The target is the transcriptional regulator ClgR from Actinomycetes.

Target sequence: MTPEPLWRHLLGDQLRSIRHRRGDTLEETARRAGISPQYLSEIERGRKEPSSEMIAAVAGALGLTLAELIRAVAGNLRGPTCRAGYALAA

Starting nanobody, numbered sequentially along the chain: EVQLLESGGGEVQPGGSLRLSCAASGFTFSRYDMSWYRQAPGKQREWVSTIFVGGVTTYAESVKGRFTISRDNAKNTLYLQMSSLRAEDTAVYYCAKEGIYSTEIEEEVNETYWGQGTLVTVKP

Structure prediction before any mutation:
């Protein structure tokens, strides 16, 4: 039985996946979001609990509203694939 | 045996429209994020748009407002409706089944798979 993943890990995985698809570097994305590349890296790794304002800023740097990012994270939880890093919450 | 077959490319005048299709097989289509990418001659492949499993759509800034990504899960088909086409949209367009990254277990769980591409040419 796999414990439910923490929000910060789900968020981090989603943000990194989106950034990777876009071909954006940590530096480019962090600059647009107004944070350091190191801090963005820690968010993506699930090592930080960013504020709502920071989450919205990173979403915007990746071309999403906060609402869109949240729906994308929720959609992946409802997906059929149970990856080793994920537990299905729904 | 993932297969992605793009179609609908062709020549079009500036300001024109095209609809690209991608027939998918060899995987459970509805369970994956799907994307369009493009590669202009002499340039790196660039991301165009993604449609997430949950239906959220996102677009590169250069195409926002002109392109619309959609999917038909019953037909295992991804679409890209392109309008207001410009010369800089000339490229080979690729359908992609998106891979997934996990920070806790593995850095990449699945690889992204690509189609062979369909050429879109916007004439001067």
């Amino acid at each position: 039985m796999t414990p439910e993943p923490l929000w910060r890990h789900l968020l981090g995985d989603q943000l990194r996946s989106i950034r990777h698809r876009r071909g954006d570097t940590l530096e480019e994305t962090a600059r647009r979001a107004g944070i350091s590349p190191q801090y963005l890296s820690e968010i993506e790794r699930g090592r930080k609990e960013p504020s709502s304002e920071m989450i919205a800023a990173v979403a915007g740097a990746l071309g999403l509203t906060l609402a869109e990012l949240i729906r994308a994270v929720a959609g992946n939880l409802r997906g059929p694939t149970c990856r080793a890093g994920y537990a299905l919450a729904a | 045996e993932v297969q992605l077959l793009e179609s609908g490319g062709g020549e079009v005048q500036p300001g024109g429209s095209l609809r690209l299709s991608c027939a998918a097989s060899g995987f459970t289509f509805s369970r994956y994020d799907m994307s369009w990418y493009r590669q202009a001659p002499g340039k790196q492949r660039e991301w165009v748009s993604t449609i997430f499993v949950g239906g959220v759509t996102t677009y590169a800034e250069s195409v926002k407002g002109r392109f619309t990504i959609s999917r038909d899960n019953a037909k295992n088909t991804l679409y890209l409706q392109m309008s207001s086409l410009r010369a800089e949209d000339t490229a080979v367009y690729y359908c992609a089944k998106e891979g997934i990254y996990s920070t806790e277990i593995e850095e990449e769980v699945n690889e992204t798979y690509w189609g062979q591409g369909t050429l879109v040419t916007v004439k001067p």

Every structure and outcome here is a computed prediction, and none has been confirmed by experiment.

The first step puts valine in place of the binder's Arg31 and tyrosine in place of Ser102. Were the binder to take on both, the predicted result would be a large loss of binding. Arg31, in CDR1, rests against target Pro80, while Ser102, in CDR3, only grazes target Asp13. The variant cannot be placed reliably on the target, so its contacts are unknown and neither substitution can be singled out. The starting design remains the current lead.

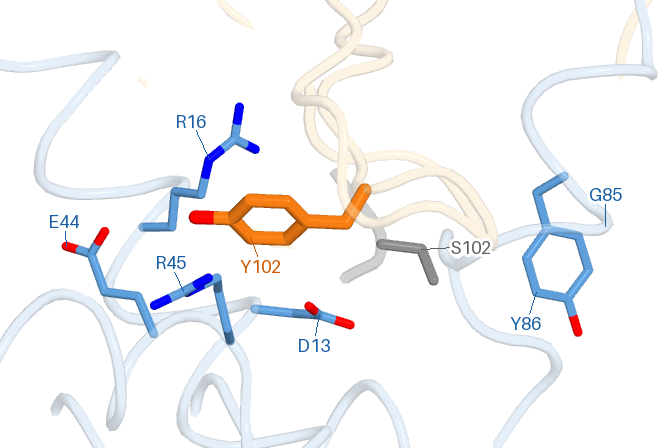
Tyrosine in place of Ser102, with the old side chain gray, the new one orange and target residues, including Asp13, Arg16 and Arg45, blue. These views use one predicted model apiece and draw its polar contacts as dashes; the discussion ignores those that don't recur across predictions.

With tyrosine in place of Val56, one would expect much weaker binding than with the current lead. This CDR2 valine lies against Glu68 and Arg71 on a target helix. The variant has no dependable pose, but a plausible inference is that a site suited to a compact side chain cannot accommodate a large ring. Valine stays.

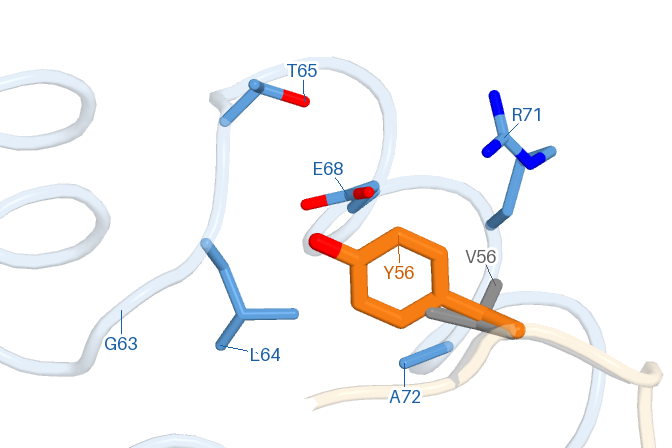
Tyrosine in place of Val56, laid onto the earlier pose near target Leu64, Glu68 and Arg71.

The short version for glutamate in place of Asp33: likely worse binding, by prediction. Binder Asp33 lies against target Arg21 and forms a salt bridge with it. Glutamate keeps the bridge and adds a hydrogen bond to target Gln14, but the packing is lost and the binder shifts. Since the charge is unchanged, the extra methylene probably upsets the spacing. Aspartate is retained.

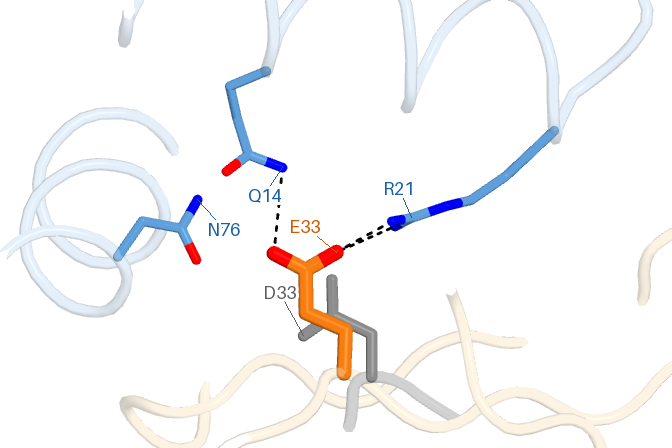
Glutamate in place of Asp33, with target Gln14, Arg21 and Asn76.

Proline in place of Tyr101 leaves the nanobody a stronger binder in the prediction. The CDR3 tyrosine leans on target Arg16, whereas proline, in a shifted pose, sits against target Asp13 and Gln14. Proline is compact and restricts its own backbone, so it may hold the loop in a shape that fits this helix. The variant becomes the current lead.

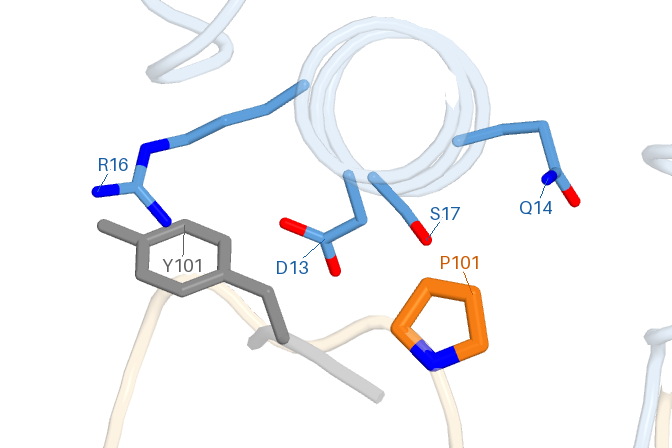
Proline in place of Tyr101, with target Asp13, Gln14, Arg16 and Ser17.

Next come aspartate in place of Ile100 and serine in place of Pro101. Modeling suggests that the pair greatly loosens binding. In the lead, Ile100 contacts target Arg78, and Pro101 contacts target Asp13 and Gln14. An acid near an arginine looks attractive on paper, yet no credible pose emerges. Lost nonpolar packing or a more flexible loop could be responsible, and the pair is dropped.

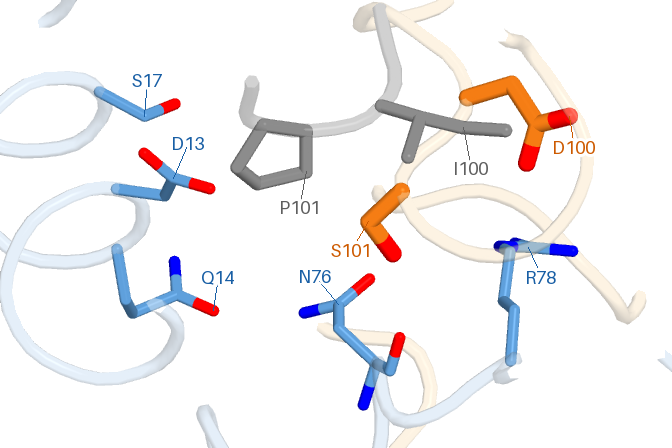
Aspartate in place of Ile100 and serine in place of Pro101, laid onto the earlier pose near target Asp13, Gln14 and Arg78.

Were the binder to carry glutamate in place of Thr50 and phenylalanine in place of Thr103, predicted binding would fall sharply. Both threonines make only glancing contacts in the lead, Thr50 with target Arg21 and Thr103 with target Asp13 and Arg16. The variant's placement is too uncertain to show what goes amiss, though light contact need not mean room for a larger side chain. The lead stands.

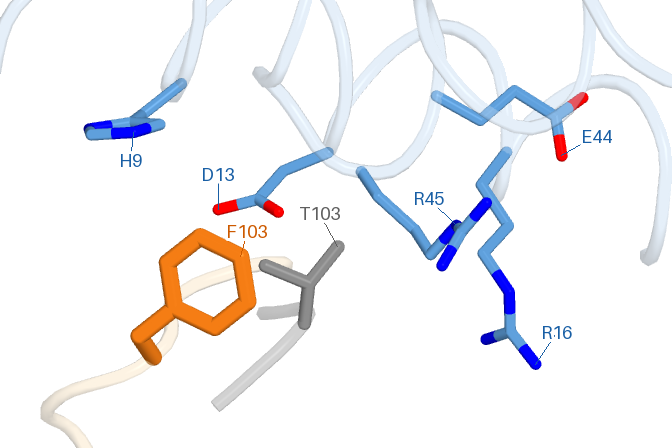
Phenylalanine in place of Thr103, laid onto the earlier pose near target Asp13, Arg16 and Arg45.

One would expect the variant with leucine in place of Gly54 to bind more tightly than the current lead. Glycine, having no side chain, just brushes target Gly75. Leucine settles against target Arg71, Ala74 and Gly75, and a backbone hydrogen bond to Arg71 appears. Small residues such as alanine and glycine leave a shallow patch on a helix, which a branched nonpolar side chain plausibly covers well. Leu54 joins Pro101 in the lead.

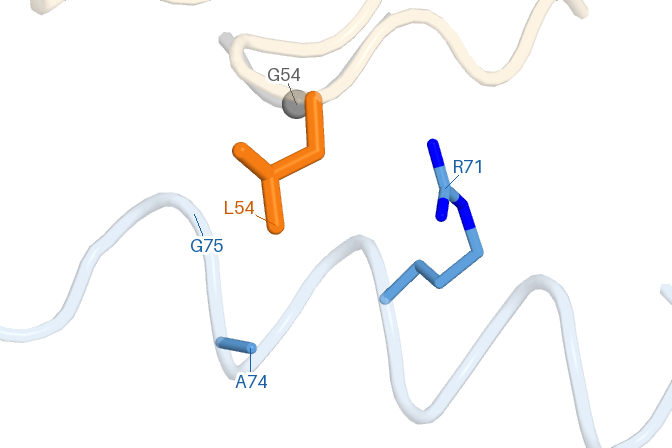
Leucine in place of Gly54, with target Arg71, Ala74 and Gly75.

For asparagine in place of Thr103, the prediction in brief is little or no change. Threonine skims target Asp13, and asparagine skims both Asp13 and Arg16. With so little contact, one small polar residue seems to serve about as well as another. The lead keeps threonine.

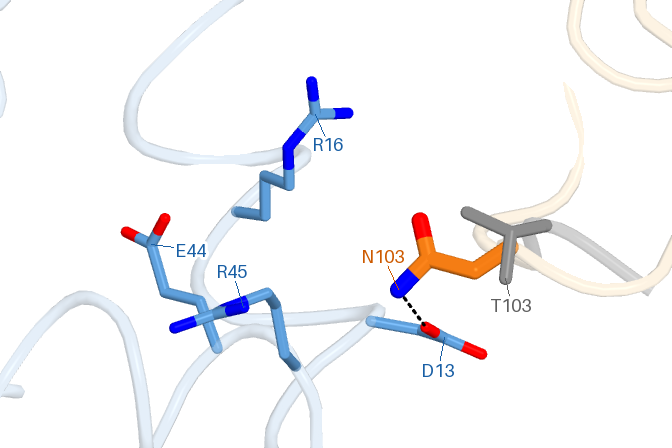
Asparagine in place of Thr103, with target Asp13, Arg16, Glu44 and Arg45.

Tyrosine in place of both Leu54 and Pro101 leaves a far weaker predicted binder. Tyr54 keeps the backbone hydrogen bond to target Arg71 and the contacts with Ala74 and Gly75, but packs against Arg78 instead of Arg71. Pro101 by now touches target Asp13, Gln14, Ser17 and Asn76, spanning two helical segments. Tyr101 reaches only the first, at Arg16, Ser17 and His20, with a backbone hydrogen bond to Ser17. The binder moves, perhaps to make room for the rings, and neither tyrosine is kept.

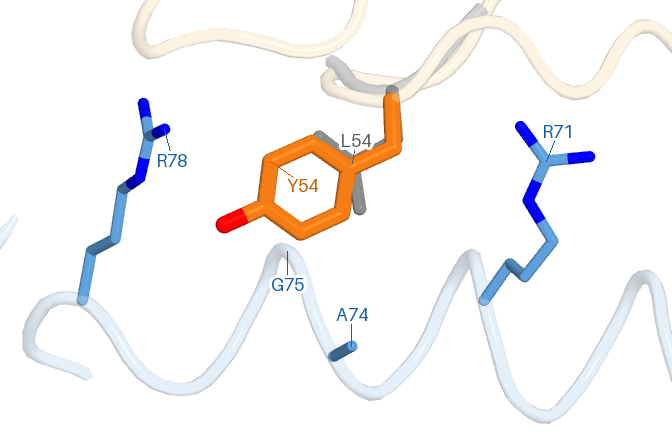
Tyrosine in place of Leu54, with target Arg71, Ala74, Gly75 and Arg78.

With tyrosine in place of Phe52 and histidine in place of Ser102, modeling suggests a much looser hold on the target. Binder Phe52 sits on target Ile18 and Ala72, a nonpolar surface where an added hydroxyl might find neither space nor a partner. Ser102 hardly reaches target Asp13. Without a trustworthy pose or separate tests, either substitution could be at fault, and the lead is unchanged.

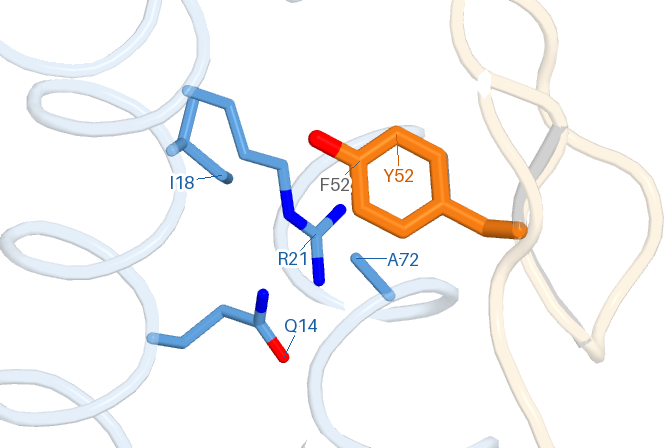
Tyrosine in place of Phe52, laid onto the earlier pose near target Gln14, Ile18, Arg21 and Ala72.

Were the binder to take methionine in place of Leu54, the computed result would be a loss of binding. Methionine preserves the backbone hydrogen bond to target Arg71 and the packing against Arg71 and Gly75, but gives up Ala74. Both side chains are nonpolar and similar in size, which suggests that leucine's branched shape matters. Leucine stays.

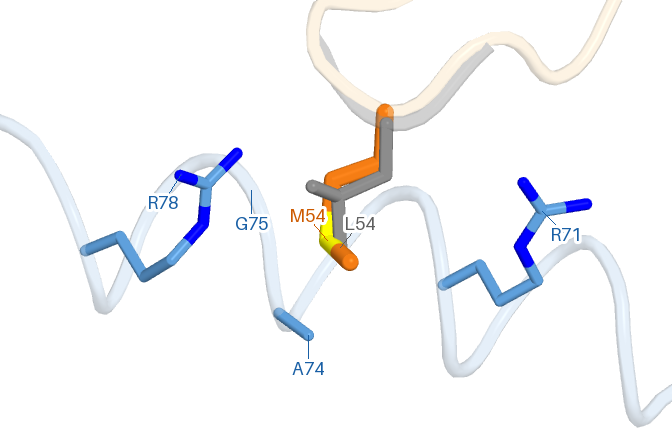
Methionine in place of Leu54, with target Arg71, Ala74, Gly75 and Arg78.

Given leucine in place of Val53 and lysine in place of Ser102, one would expect far weaker binding than with the current lead. Binder residue 53 meets target Gly75 before and after, and residue 102 still only grazes target Asp13. The pose changes, but these contacts do not explain the loss. Both substitutions are set aside.

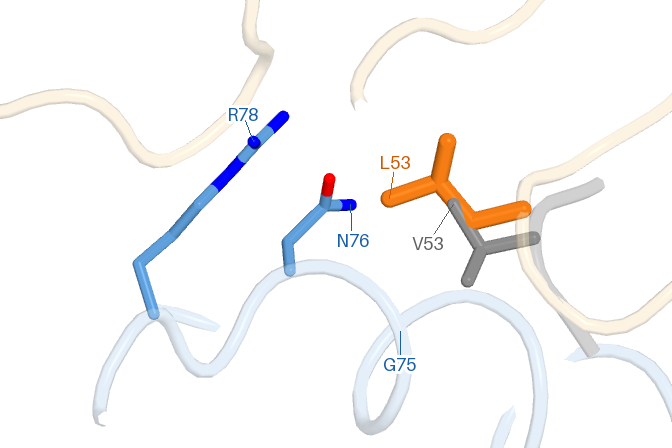
Leucine in place of Val53, with target Gly75, Asn76 and Arg78.

The short version for tryptophan in place of Asp33 with tyrosine in place of Thr50: much worse predicted binding. Both positions face target Arg21, Asp33 through its salt bridge and Thr50 through a faint contact. No reliable complex is found. Removing the acid and crowding two rings around the same arginine is a reasonable, though unproven, explanation. The lead carries on without them.

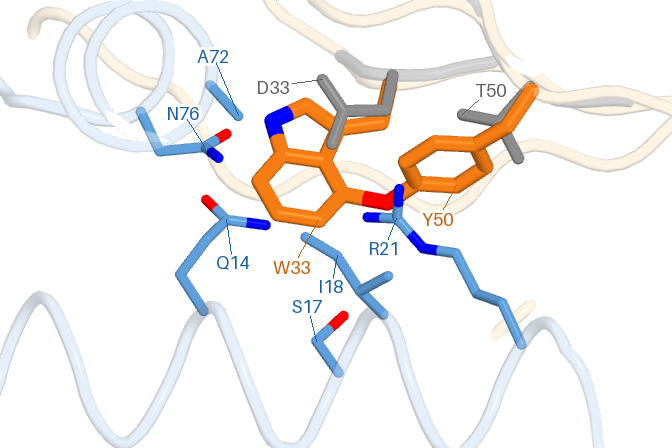
Tryptophan in place of Asp33 and tyrosine in place of Thr50, laid onto the earlier pose near target Gln14, Ile18 and Arg21.

Glycine in place of Ser35, together with serine in place of Gly99, leaves the nanobody a stronger predicted binder. Position 35 has no consistent contact with the target in either form. At position 99, a passing touch on target Arg21 becomes a backbone hydrogen bond. Because that bond uses the main chain, either substitution might promote it by adjusting how CDR3 sits. Both enter the current lead, and neither can take sole credit.

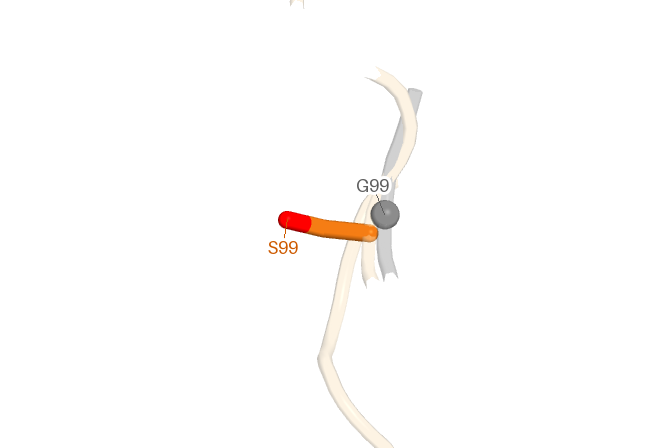
Serine in place of Gly99, with no target residue near enough to be drawn.

Now take glycine in place of Ser99 and tyrosine in place of Pro101. The modeled complex suggests that these reversions loosen binding. Gly99 retains the backbone hydrogen bond to target Arg21, so that bond does not require serine. Pro101 lies against target Gln14, Ser17 and Asn76, with a backbone hydrogen bond to Asn76. In a shifted pose, Tyr101 instead meets target Arg16 and His20 and makes a backbone hydrogen bond to Ser17. Proline's earlier gain on its own makes its removal the likelier cause. The lead keeps Ser99 and Pro101.

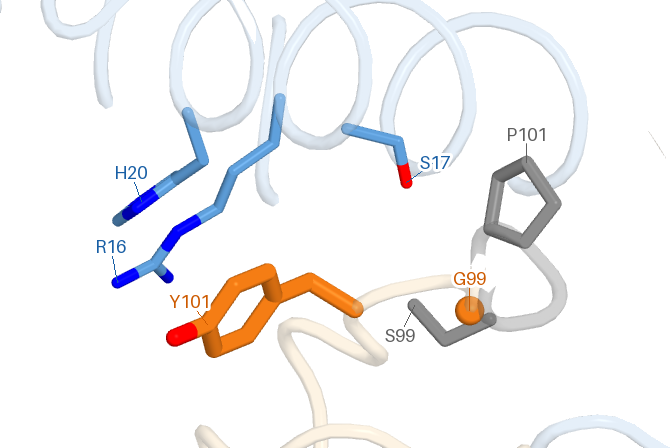
Glycine in place of Ser99 and tyrosine in place of Pro101, with the old binder laid onto the new pose near target Arg16, Ser17 and His20.

Were the binder to adopt phenylalanine in place of Leu54, the result would be a large predicted loss of binding. The ring touches only target Gly75, giving up leucine's contact with Ala74 and its backbone hydrogen bond to Arg71. The binder shifts, and its neighboring Val53 comes away from Gly75. A rigid ring apparently fits this shallow patch poorly enough to displace the loop. Leucine is retained.

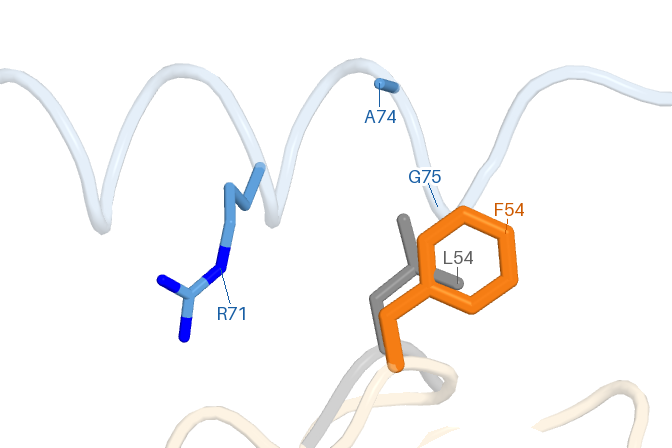
Phenylalanine in place of Leu54, with target Arg71, Ala74 and Gly75.

The best design overall has glycine in place of Ser35, leucine in place of Gly54, serine in place of Gly99 and proline in place of Tyr101. It is predicted to bind far better than the start, and its interface is modeled with confidence.

Final sequence: EVQLLESGGGEVQPGGSLRLSCAASGFTFSRYDMGWYRQAPGKQREWVSTIFVLGVTTYAESVKGRFTISRDNAKNTLYLQMSSLRAEDTAVYYCAKESIPSTEIEEEVNETYWGQGTLVTVKP

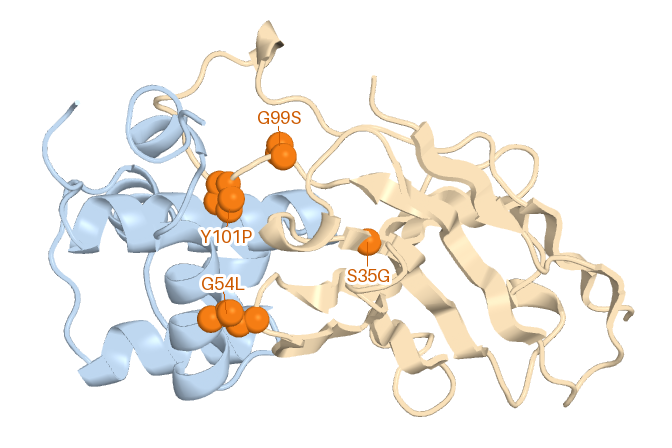
The whole final complex, with the target pale blue, the binder pale orange and the side chains that differ from the start as orange spheres.

The predictions favor a binder that surrounds target Arg21. Binder Asp33 and Glu98 supply salt bridges, with the shorter acid preferred at 33, while residue 99 adds a backbone hydrogen bond and framework Trp47 lies against target Arg21 and Arg22. CDR2 provides the adjoining packing: Phe52 on target Ile18 and Ala72, Val53 on Gly75, Val56 on Glu68 and Arg71, and Thr58 on Leu64.

The best-isolated preferences are for leucine at binder position 54, covering target Ala74 and Gly75, and proline at 101, reaching target Gln14, Ser17 and Asn76. Gly35 and Ser99 are favored as a pair. Thr103 hydrogen-bonds to target Asp13 in the final design, though asparagine does about as well in an earlier lead.

The predictions argue against methionine or phenylalanine at 54 and tyrosine at 56 or 101. Larger residues at 50 and 102 also deserve caution, although they appear only in paired substitutions. Overall, the modeled interface favors acids beside target Arg21 and compact nonpolar side chains against the helices, and every variant that introduces an aromatic residue fares worse.